Client: What is the target, and where is its binding site?

Consultant: It is a Type VII secretion protein from Streptococcus, possibly just one domain. The site runs along its helices, mixing hydrophobic residues such as Phe18, Phe39 and Leu72 with polar ones such as Ser32, Thr58 and Gln62.

Client: I'm starting from a 72-residue minibinder with two helices, and all edits are to that chain.

Target sequence: MTTIKMDKEALTTAITNFENKVTIYKDSTVSSIAQFSSFQDVLTGKAYTSLVNSINTTLDTQKQLVAECIVLTDNAKNFAEDISSEESSVSFG

Starting binder: MKKLKKIVKEIEKSIDIKDELKDSVKDLAKILSNNNPDLAIDIKKIKSKIIKTKKESEDTLPAAKEIEKIIE

Modelled complex:
């Protein structure tokens, strides 16, 4: 409790850094999906099935991870806001 | 041909991004584990998933590079 203000600044910084990394990862995943969709059209035939499956699995896992990271970011932001509201002593009647 | 090189580069980039994401979630873990144990559980799951996803990309990369050489 007595160190919450110091942890709050570290928390806010860590949340911002994490959110930035999640955004980069999301944008990279969207780009990869678009490029692979185009590449997949060129790779037809059984010789490429294992590679196509591996890349599709990777991209699907990445999409799921992005969604989970966004939820984590939101939960961390809400916690940081709760701490800030408590210390600001601002109340609505 | 050149599209496959882009796919290989994107897989390599995603591995680097996952390392940065892992480091960032570690920083969150240090801060949150004392102040919000419910989020600490979520952090452990996210960290494990980042590690697993990184390994999937690392396992896919050799196959993509090998096909790149054959097509070229």
């Amino acid at each position: 409790m007595t160190t919450i203000k110091m942890d709050k600044e570290a928390l806010t910084t860590a949340i911002t850094n994490f959110e930035n990394k999640v955004t980069i990862y999301k944008d990279s995943t969207v780009s990869s999906i678009a490029q692979f969709s185009s590449f997949q059209d060129v790779l037809t035939g059984k010789a490429y099935t294992s590679l196509v499956n591996s890349i599709n699995t990777t991209l699907d896992t990445q999409k799921q991870l992005v969604a989970e990271c966004i939820v984590l970011t939101d939960n961390a932001k809400n916690f940081a806001e709760d701490i800030s509201s408590e210390e600001s002593s601002v109340s609505f009647g | 041909m050149k599209k496959l090189k882009k796919i290989v580069k994107e897989i390599e980039k995603s591995i680097d991004i996952k390392d940065e994401l892992k480091d960032s979630v570690k920083d969150l873990a240090k801060i949150l584990s004392n102040n919000n144990p419910d989020l600490a559980i979520d952090i452990k799951k996210i960290k494990s998933k980042i590690i697993k996803t990184k390994k999937e990309s690392e396992d896919t990369l050799p196959a993509a590079k090998e096909i790149e050489k054959i097509i070229e």

Consultant: Every structure and binding effect we discuss is predicted by computation, not measured in a laboratory.

Client: With the starting binder as the current lead, should I prioritize L4V, I31F and I46Y?

Consultant: No, predicted binding falls. Val4 still meets target Phe39, but Phe31 trades target Leu11 for Ala14, and Tyr46 loses target Leu65. Binder Thr53 also leaves target Thr61. The rings may fit less neatly than isoleucine, though no edit is isolated.

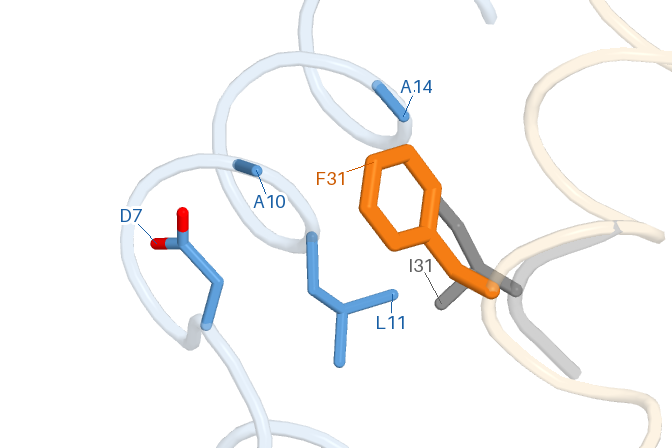
I31F beside target Ala10, Leu11 and Ala14, with the old side chain gray, the new one orange and target residues blue. Only one of the repeated predictions is pictured each time, with dashes for its possible hydrogen bonds; the text counts only contacts that most of the models share.

Client: How would you characterise E10R with E56Y?

Consultant: Predicted binding is greatly impaired, with no reliable placement of the binder. Glu10 hydrogen-bonds to target Ser31, Ser32 and Gln35, while Glu56 only grazes the target. Arginine's length and reversed charge could disrupt those bonds, but the tyrosine could also be responsible.

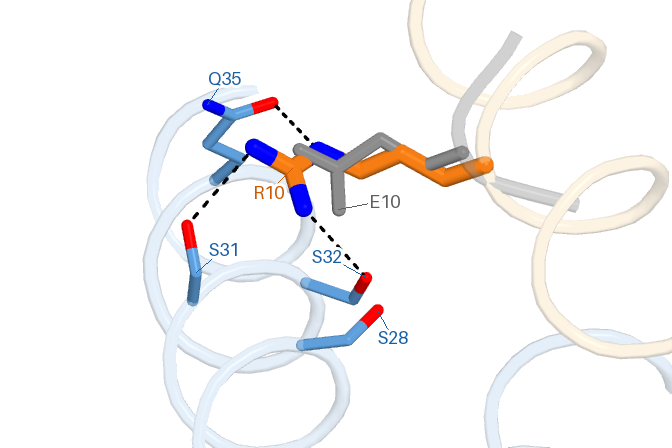
E10R with target Ser31, Ser32 and Gln35.

Client: Would I regret ordering I46F, E56A and A64R?

Consultant: Probably; predicted binding gets much worse, and the complex is uncertain. Ile46 normally sits against target Leu65, Glu68 and Leu72, and Ala64 brushes target Leu51. Either larger replacement might crowd the interface. Both aromatics at 46 appear in weaker designs, though with other edits.

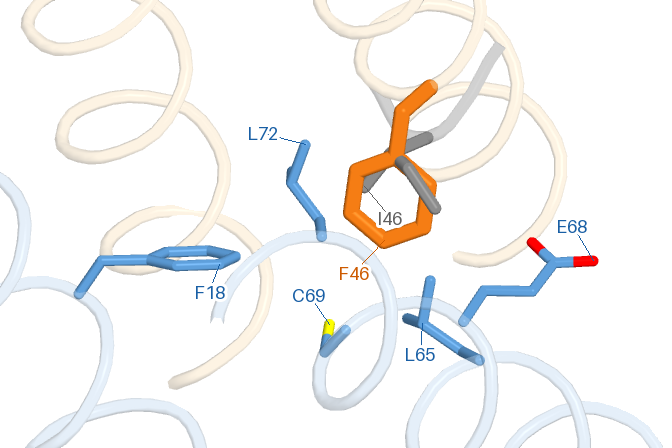
I46F with target Leu65, Glu68 and Leu72.

Client: Can E10Q with S24A out-bind the current lead?

Consultant: No, they are predicted to tie. Gln10 keeps a hydrogen bond to target Ser32 and rests against target Gln35. Ala24 stays on target Phe18 but cannot make serine's bond to its backbone. Neither the charge at 10 nor the hydroxyl at 24 seems essential.

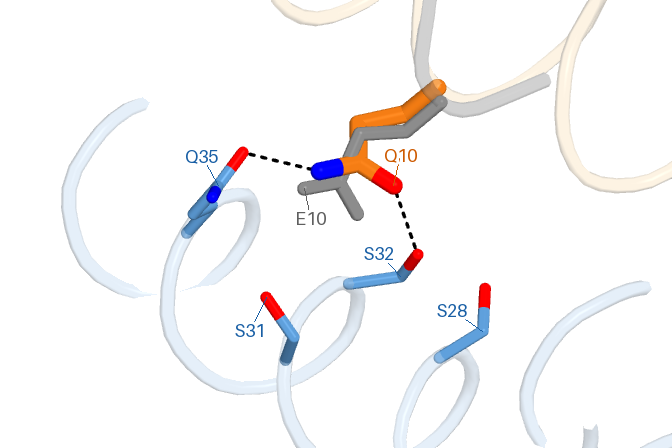
E10Q with target Ser31, Ser32 and Gln35.

Client: Should K3H with I43L be a priority?

Consultant: Yes, predicted binding rises greatly, and this becomes the current lead. His3 lies against target Phe39 as lysine did, now offering a ring. Leu43 keeps target Leu72 and also reaches Phe18, perhaps because its branch sits farther from the backbone. Binder Asp42 and Ala64 gain contact with target Leu72 and Leu51 respectively, while binder Ser24 loses its bond to the target backbone. Either edit, or both, could supply the gain.

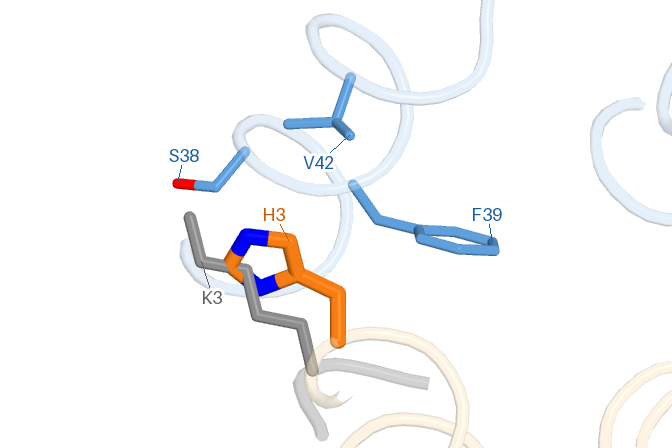
K3H with target Ser38, Phe39 and Val42.

Client: What is the outcome of V25A with E56D?

Consultant: Predicted binding is essentially unchanged. Ala25 still touches target Phe18, and Asp56 only skims target Thr58, much as glutamate did. Both positions apparently tolerate shortening.

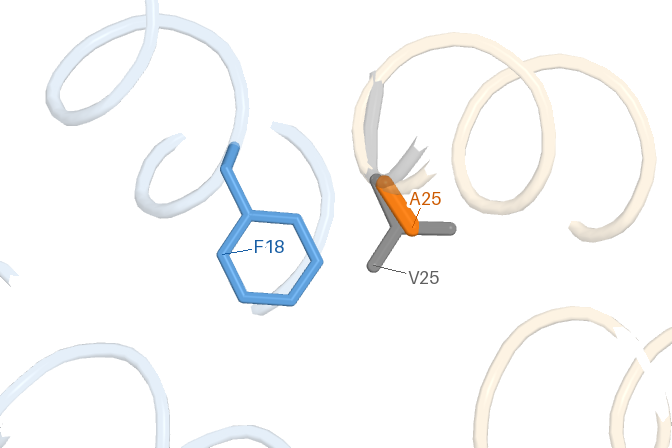
V25A with target Phe18.

Client: Are I31L and N36Q edits I'd regret?

Consultant: Not really; predicted binding holds level. Leu31 keeps target Ala10 but loses Leu11, and Gln36, in the binder's loop, lies against target Phe79 as asparagine did. Each preserves its predecessor's chemistry, which may explain the tolerance.

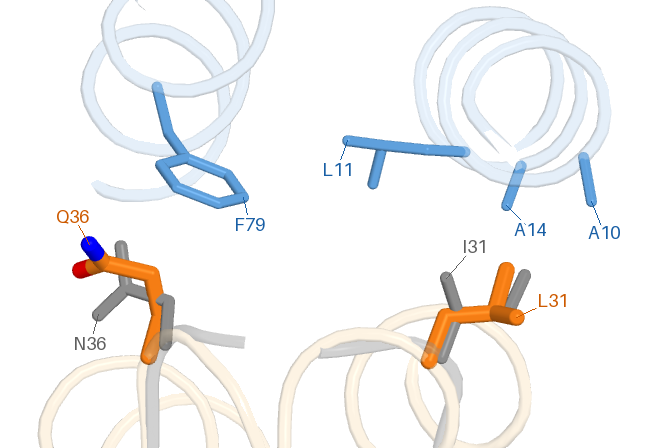
I31L and N36Q with target Ala10, Leu11 and Phe79.

Client: Can I7L with L21R beat the current lead?

Consultant: No, it is predicted to fall far short, without a dependable bound arrangement. Ile7 contacts target Gln35, Phe36 and Phe39, while Leu21 nestles among target Phe18, Lys21, Val22 and Tyr25. I suspect the arginine, which brings charge into a largely hydrophobic patch, but I7L isn't cleared.

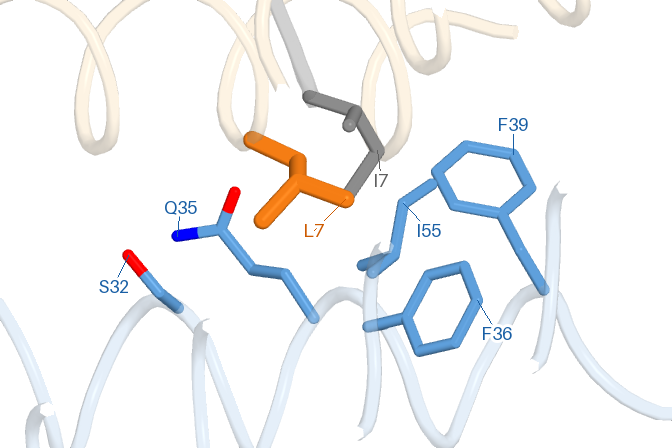
I7L with target Gln35, Phe36 and Phe39.

Client: Should I prioritize M1E with A64G?

Consultant: No, expect weaker binding. Met1 contacts target Val42, whereas Glu1 finds no lasting partner, and Gly64 nearly loses alanine's contact with target Leu51. New contacts from binder Thr53, Thr60 and Ile71 don't compensate. Both edits remove nonpolar surface, and glycine may also loosen the second helix.

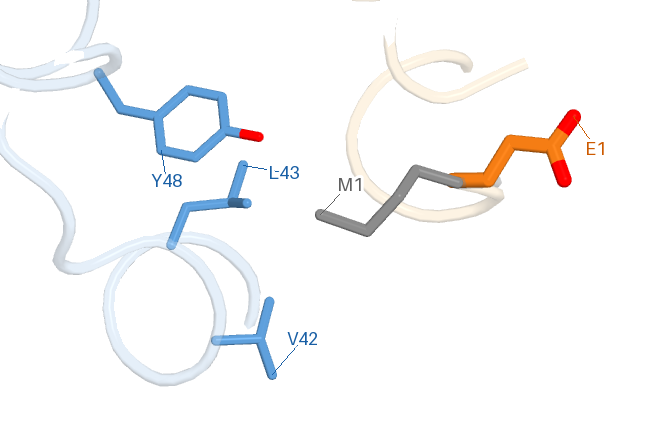
M1E with target Val42, Leu43 and Tyr48.

Client: Characterise L21E with E56W.

Consultant: Predicted binding is severely impaired, and the binder's position is unresolved. Again a charge replaces Leu21 beside target Phe18 and Val22, suggesting that this patch dislikes either sign. Bulky tryptophan, where Glu56 hardly reached target Thr58 and Thr61, could contribute too.

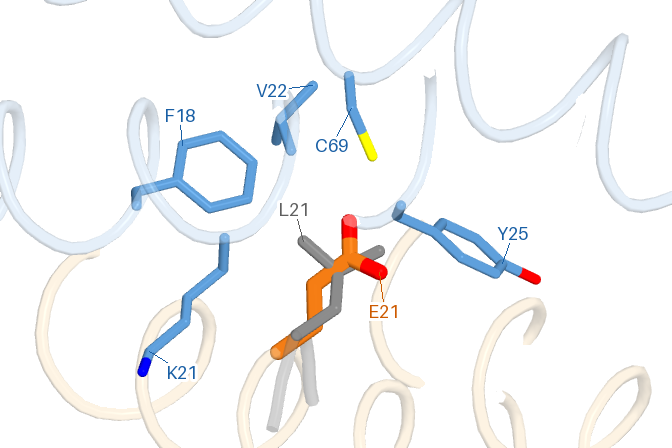
L21E with target Phe18, Lys21, Val22 and Tyr25.

Client: Would I regret E10Y with L21M?

Consultant: Probably; modelled binding gets worse. Tyr10 covers target Ser31, Ser32 and Gln35 without glutamate's hydrogen bonds to the serines. Met21 keeps target Lys21 and Tyr25 but loses Phe18 and Val22. Binder Leu43, Lys49 and Ala64 also shed contacts. This round alone can't divide the blame.

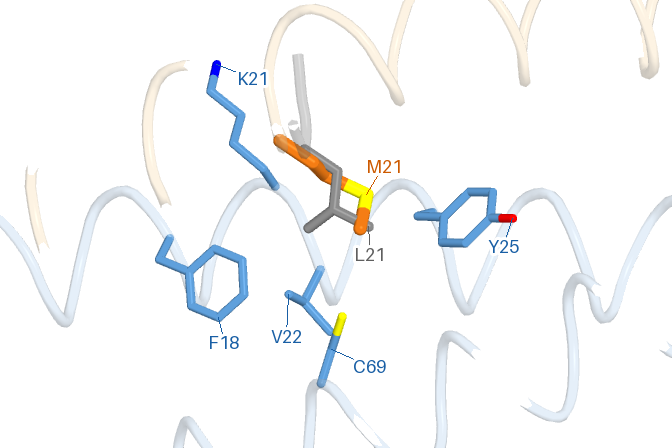
L21M with target Phe18, Lys21, Val22 and Tyr25.

Client: Can L4I with S14L out-bind the current lead?

Consultant: No, its predicted binding is lower. Ile4 gives up leucine's contact with target Phe39 and only brushes target Leu51. Leu14 presses against target Gln62, which serine scarcely reached, while binder Glu10 loses its bond to target Ser31. A greasy side chain may suit those polar surroundings poorly, or the lost Phe39 contact may matter more.

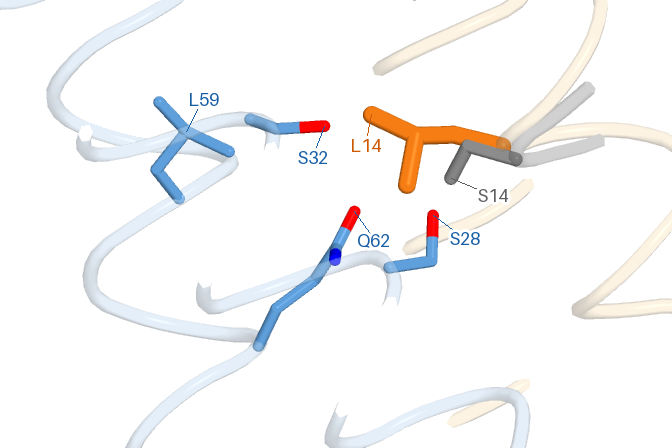
S14L with target Ser28, Ser32 and Gln62.

Client: Do K13R, K18E and E56Q deserve priority?

Consultant: Yes, predicted binding rises, making this the current lead, with K3H and I43L retained. Arg13 lightly touches target Ile24 and Ser28, where lysine had no steady partner. Glu18 hydrogen-bonds to target Gln62, as lysine did, and now to target Tyr25. Gln56 turns a glancing contact into a hydrogen bond with target Thr58, and binder Ser57 and Thr60 add bonds to target Gln62 and Thr58 respectively. This network plausibly outweighs lost contacts, including binder Leu43 with target Phe18, but no single edit can take credit.

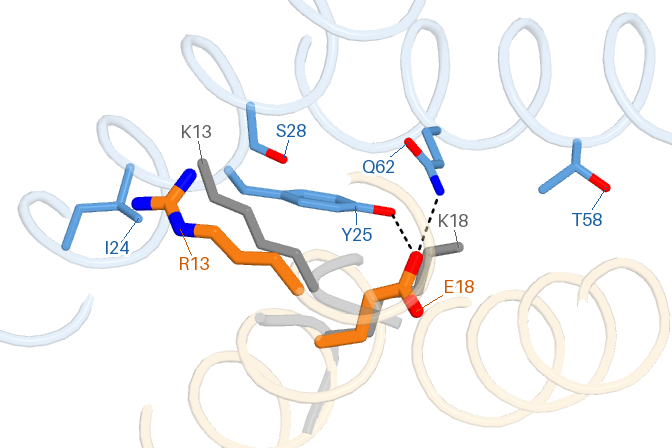
K18E and K13R with target Ile24, Tyr25, Ser28 and Gln62.

Client: How does L21M with S24A fare?

Consultant: Predicted binding is about the same. Met21 again loses target Phe18 and Val22, while Ala24 keeps serine's contacts with target Asn17 and Phe18. Binder Glu18 loses its bond to target Gln62. Methionine's tolerance here points toward E10Y as the earlier problem, although the current lead has changed since.

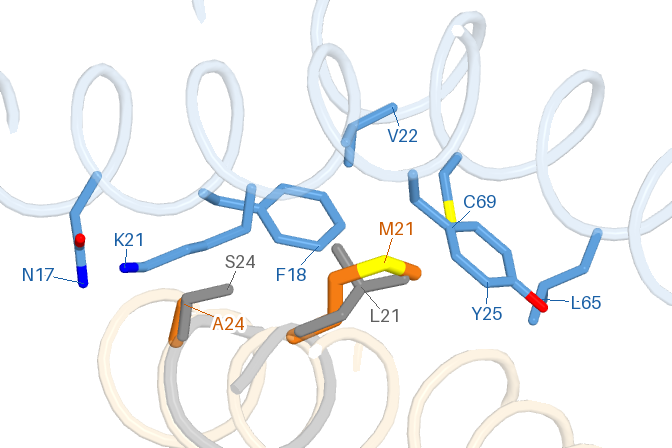
L21M and S24A with target Asn17, Phe18, Val22 and Tyr25.

Client: Would I regret ordering L21M with I71N?

Consultant: Not really; expect similar binding. Met21 exchanges target Phe18 for Leu65, keeping leucine's other partners, and binder Glu10 gains a bond to target Gln35. Neither Ile71 nor Asn71 steadily touches the target, so that swap probably matters little.

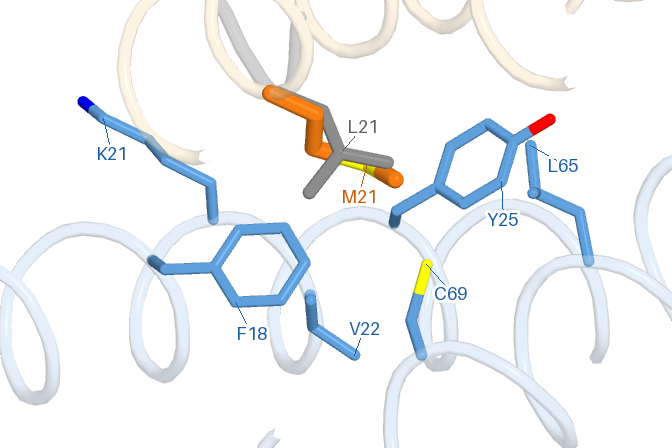
L21M with target Phe18, Val22, Tyr25 and Leu65.

Client: Can I7F, S14N and K49R outdo the current lead?

Consultant: No, the prediction is a tie. Phe7 adds target Phe39 and Ile55 to isoleucine's Ser32 and Phe36. Asn14 bonds to target Ser28 and Ser32 instead of Gln62, and Arg49 preserves the salt bridge to target Glu68. Binder Leu43 regains target Phe18, but binder Glu18 loses its bond to target Gln62, so gains and losses may cancel.

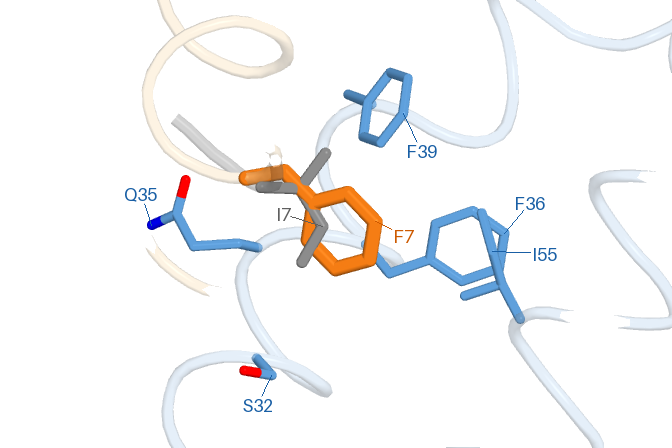
I7F with target Ser32, Phe36, Phe39 and Ile55.

Client: Should I prioritize L21M with N35L?

Consultant: No particular reason to; predicted binding is unchanged. Met21 keeps leucine's partners except target Phe18. Leu35 meets target Phe79, where asparagine met target Met6, and binder Ile46 picks up target Cys69. The extra hydrophobic character brings no evident benefit.

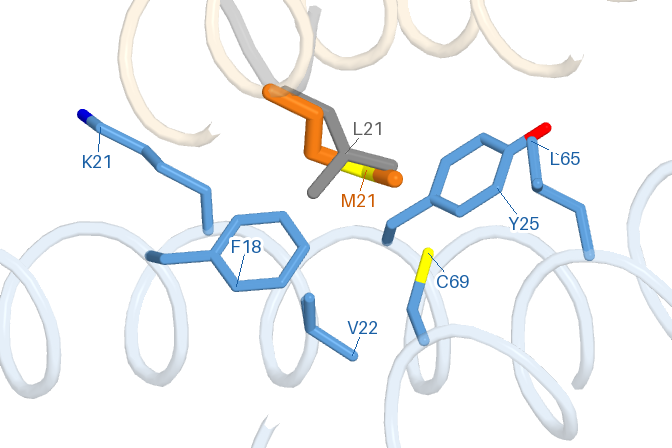
L21M with target Phe18, Lys21, Val22 and Tyr25.

Client: How would you characterise I7F with L21M?

Consultant: Predicted binding stays level. Phe7 extends to target Gln35, Phe39, Ile55 and Leu59, while Met21 trades target Phe18 and Val22 for Leu65. Binder Glu10 shifts its bonding from target Ser32 to Ser28, and binder Glu18 loses its bond to target Gln62. Broader contact need not improve a prediction.

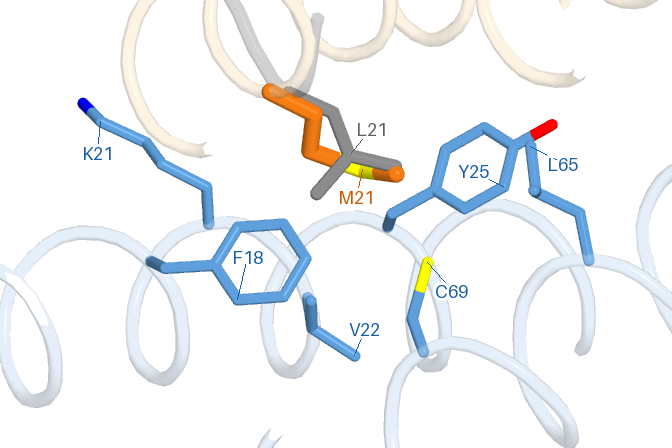
L21M with target Phe18, Lys21, Tyr25 and Leu65.

Client: Which design comes out best overall?

Consultant: The one carrying K3H, K13R, K18E, I43L and E56Q. It is predicted to bind far better than the start, with a confidently modelled interface.

Final binder: MKHLKKIVKEIERSIDIEDELKDSVKDLAKILSNNNPDLAIDLKKIKSKIIKTKKQSEDTLPAAKEIEKIIE

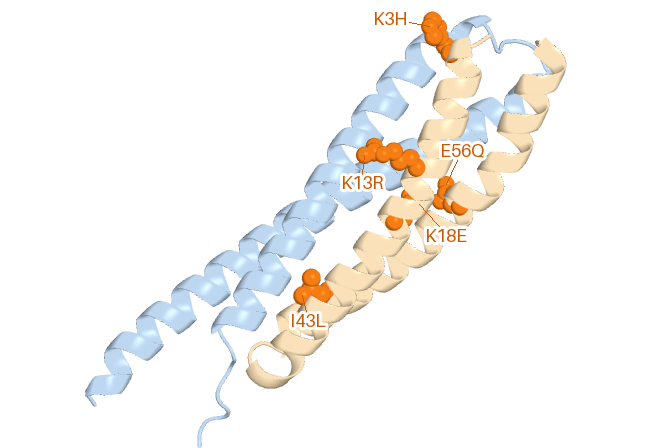
The whole final complex, with the target pale blue, the binder pale orange and side chains that differ from the start as orange spheres.

Client: What does this target want from a binder?

Consultant: The predictions favor a long hydrophobic face with well-placed polar partners. On the binder's first helix, that means leucine or methionine at 21 against target Tyr25 and its neighbours, isoleucine or phenylalanine at 7 against target Phe36, and His3 against target Phe39. Binder Leu28, Ile31 and Leu32 cover the target stretch from Ala10 to Phe18. On the second helix, aliphatic Leu43, Ile46 and Ile50 cover target Leu72 and Leu65, with lysine or arginine at 49 pairing with target Glu68.

For hydrogen bonds, they favor glutamate or glutamine at 10 facing target Ser32, a small polar residue at 14, Glu18 facing target Tyr25 and Gln62, and Gln56 and Thr60 facing target Thr58.

They disfavor designs with charge at 21, arginine or tyrosine at 10, aromatics at 46 or 56, or nonpolar contact stripped from 1 and 64. Those edits all came in combinations, so each warning is an inference.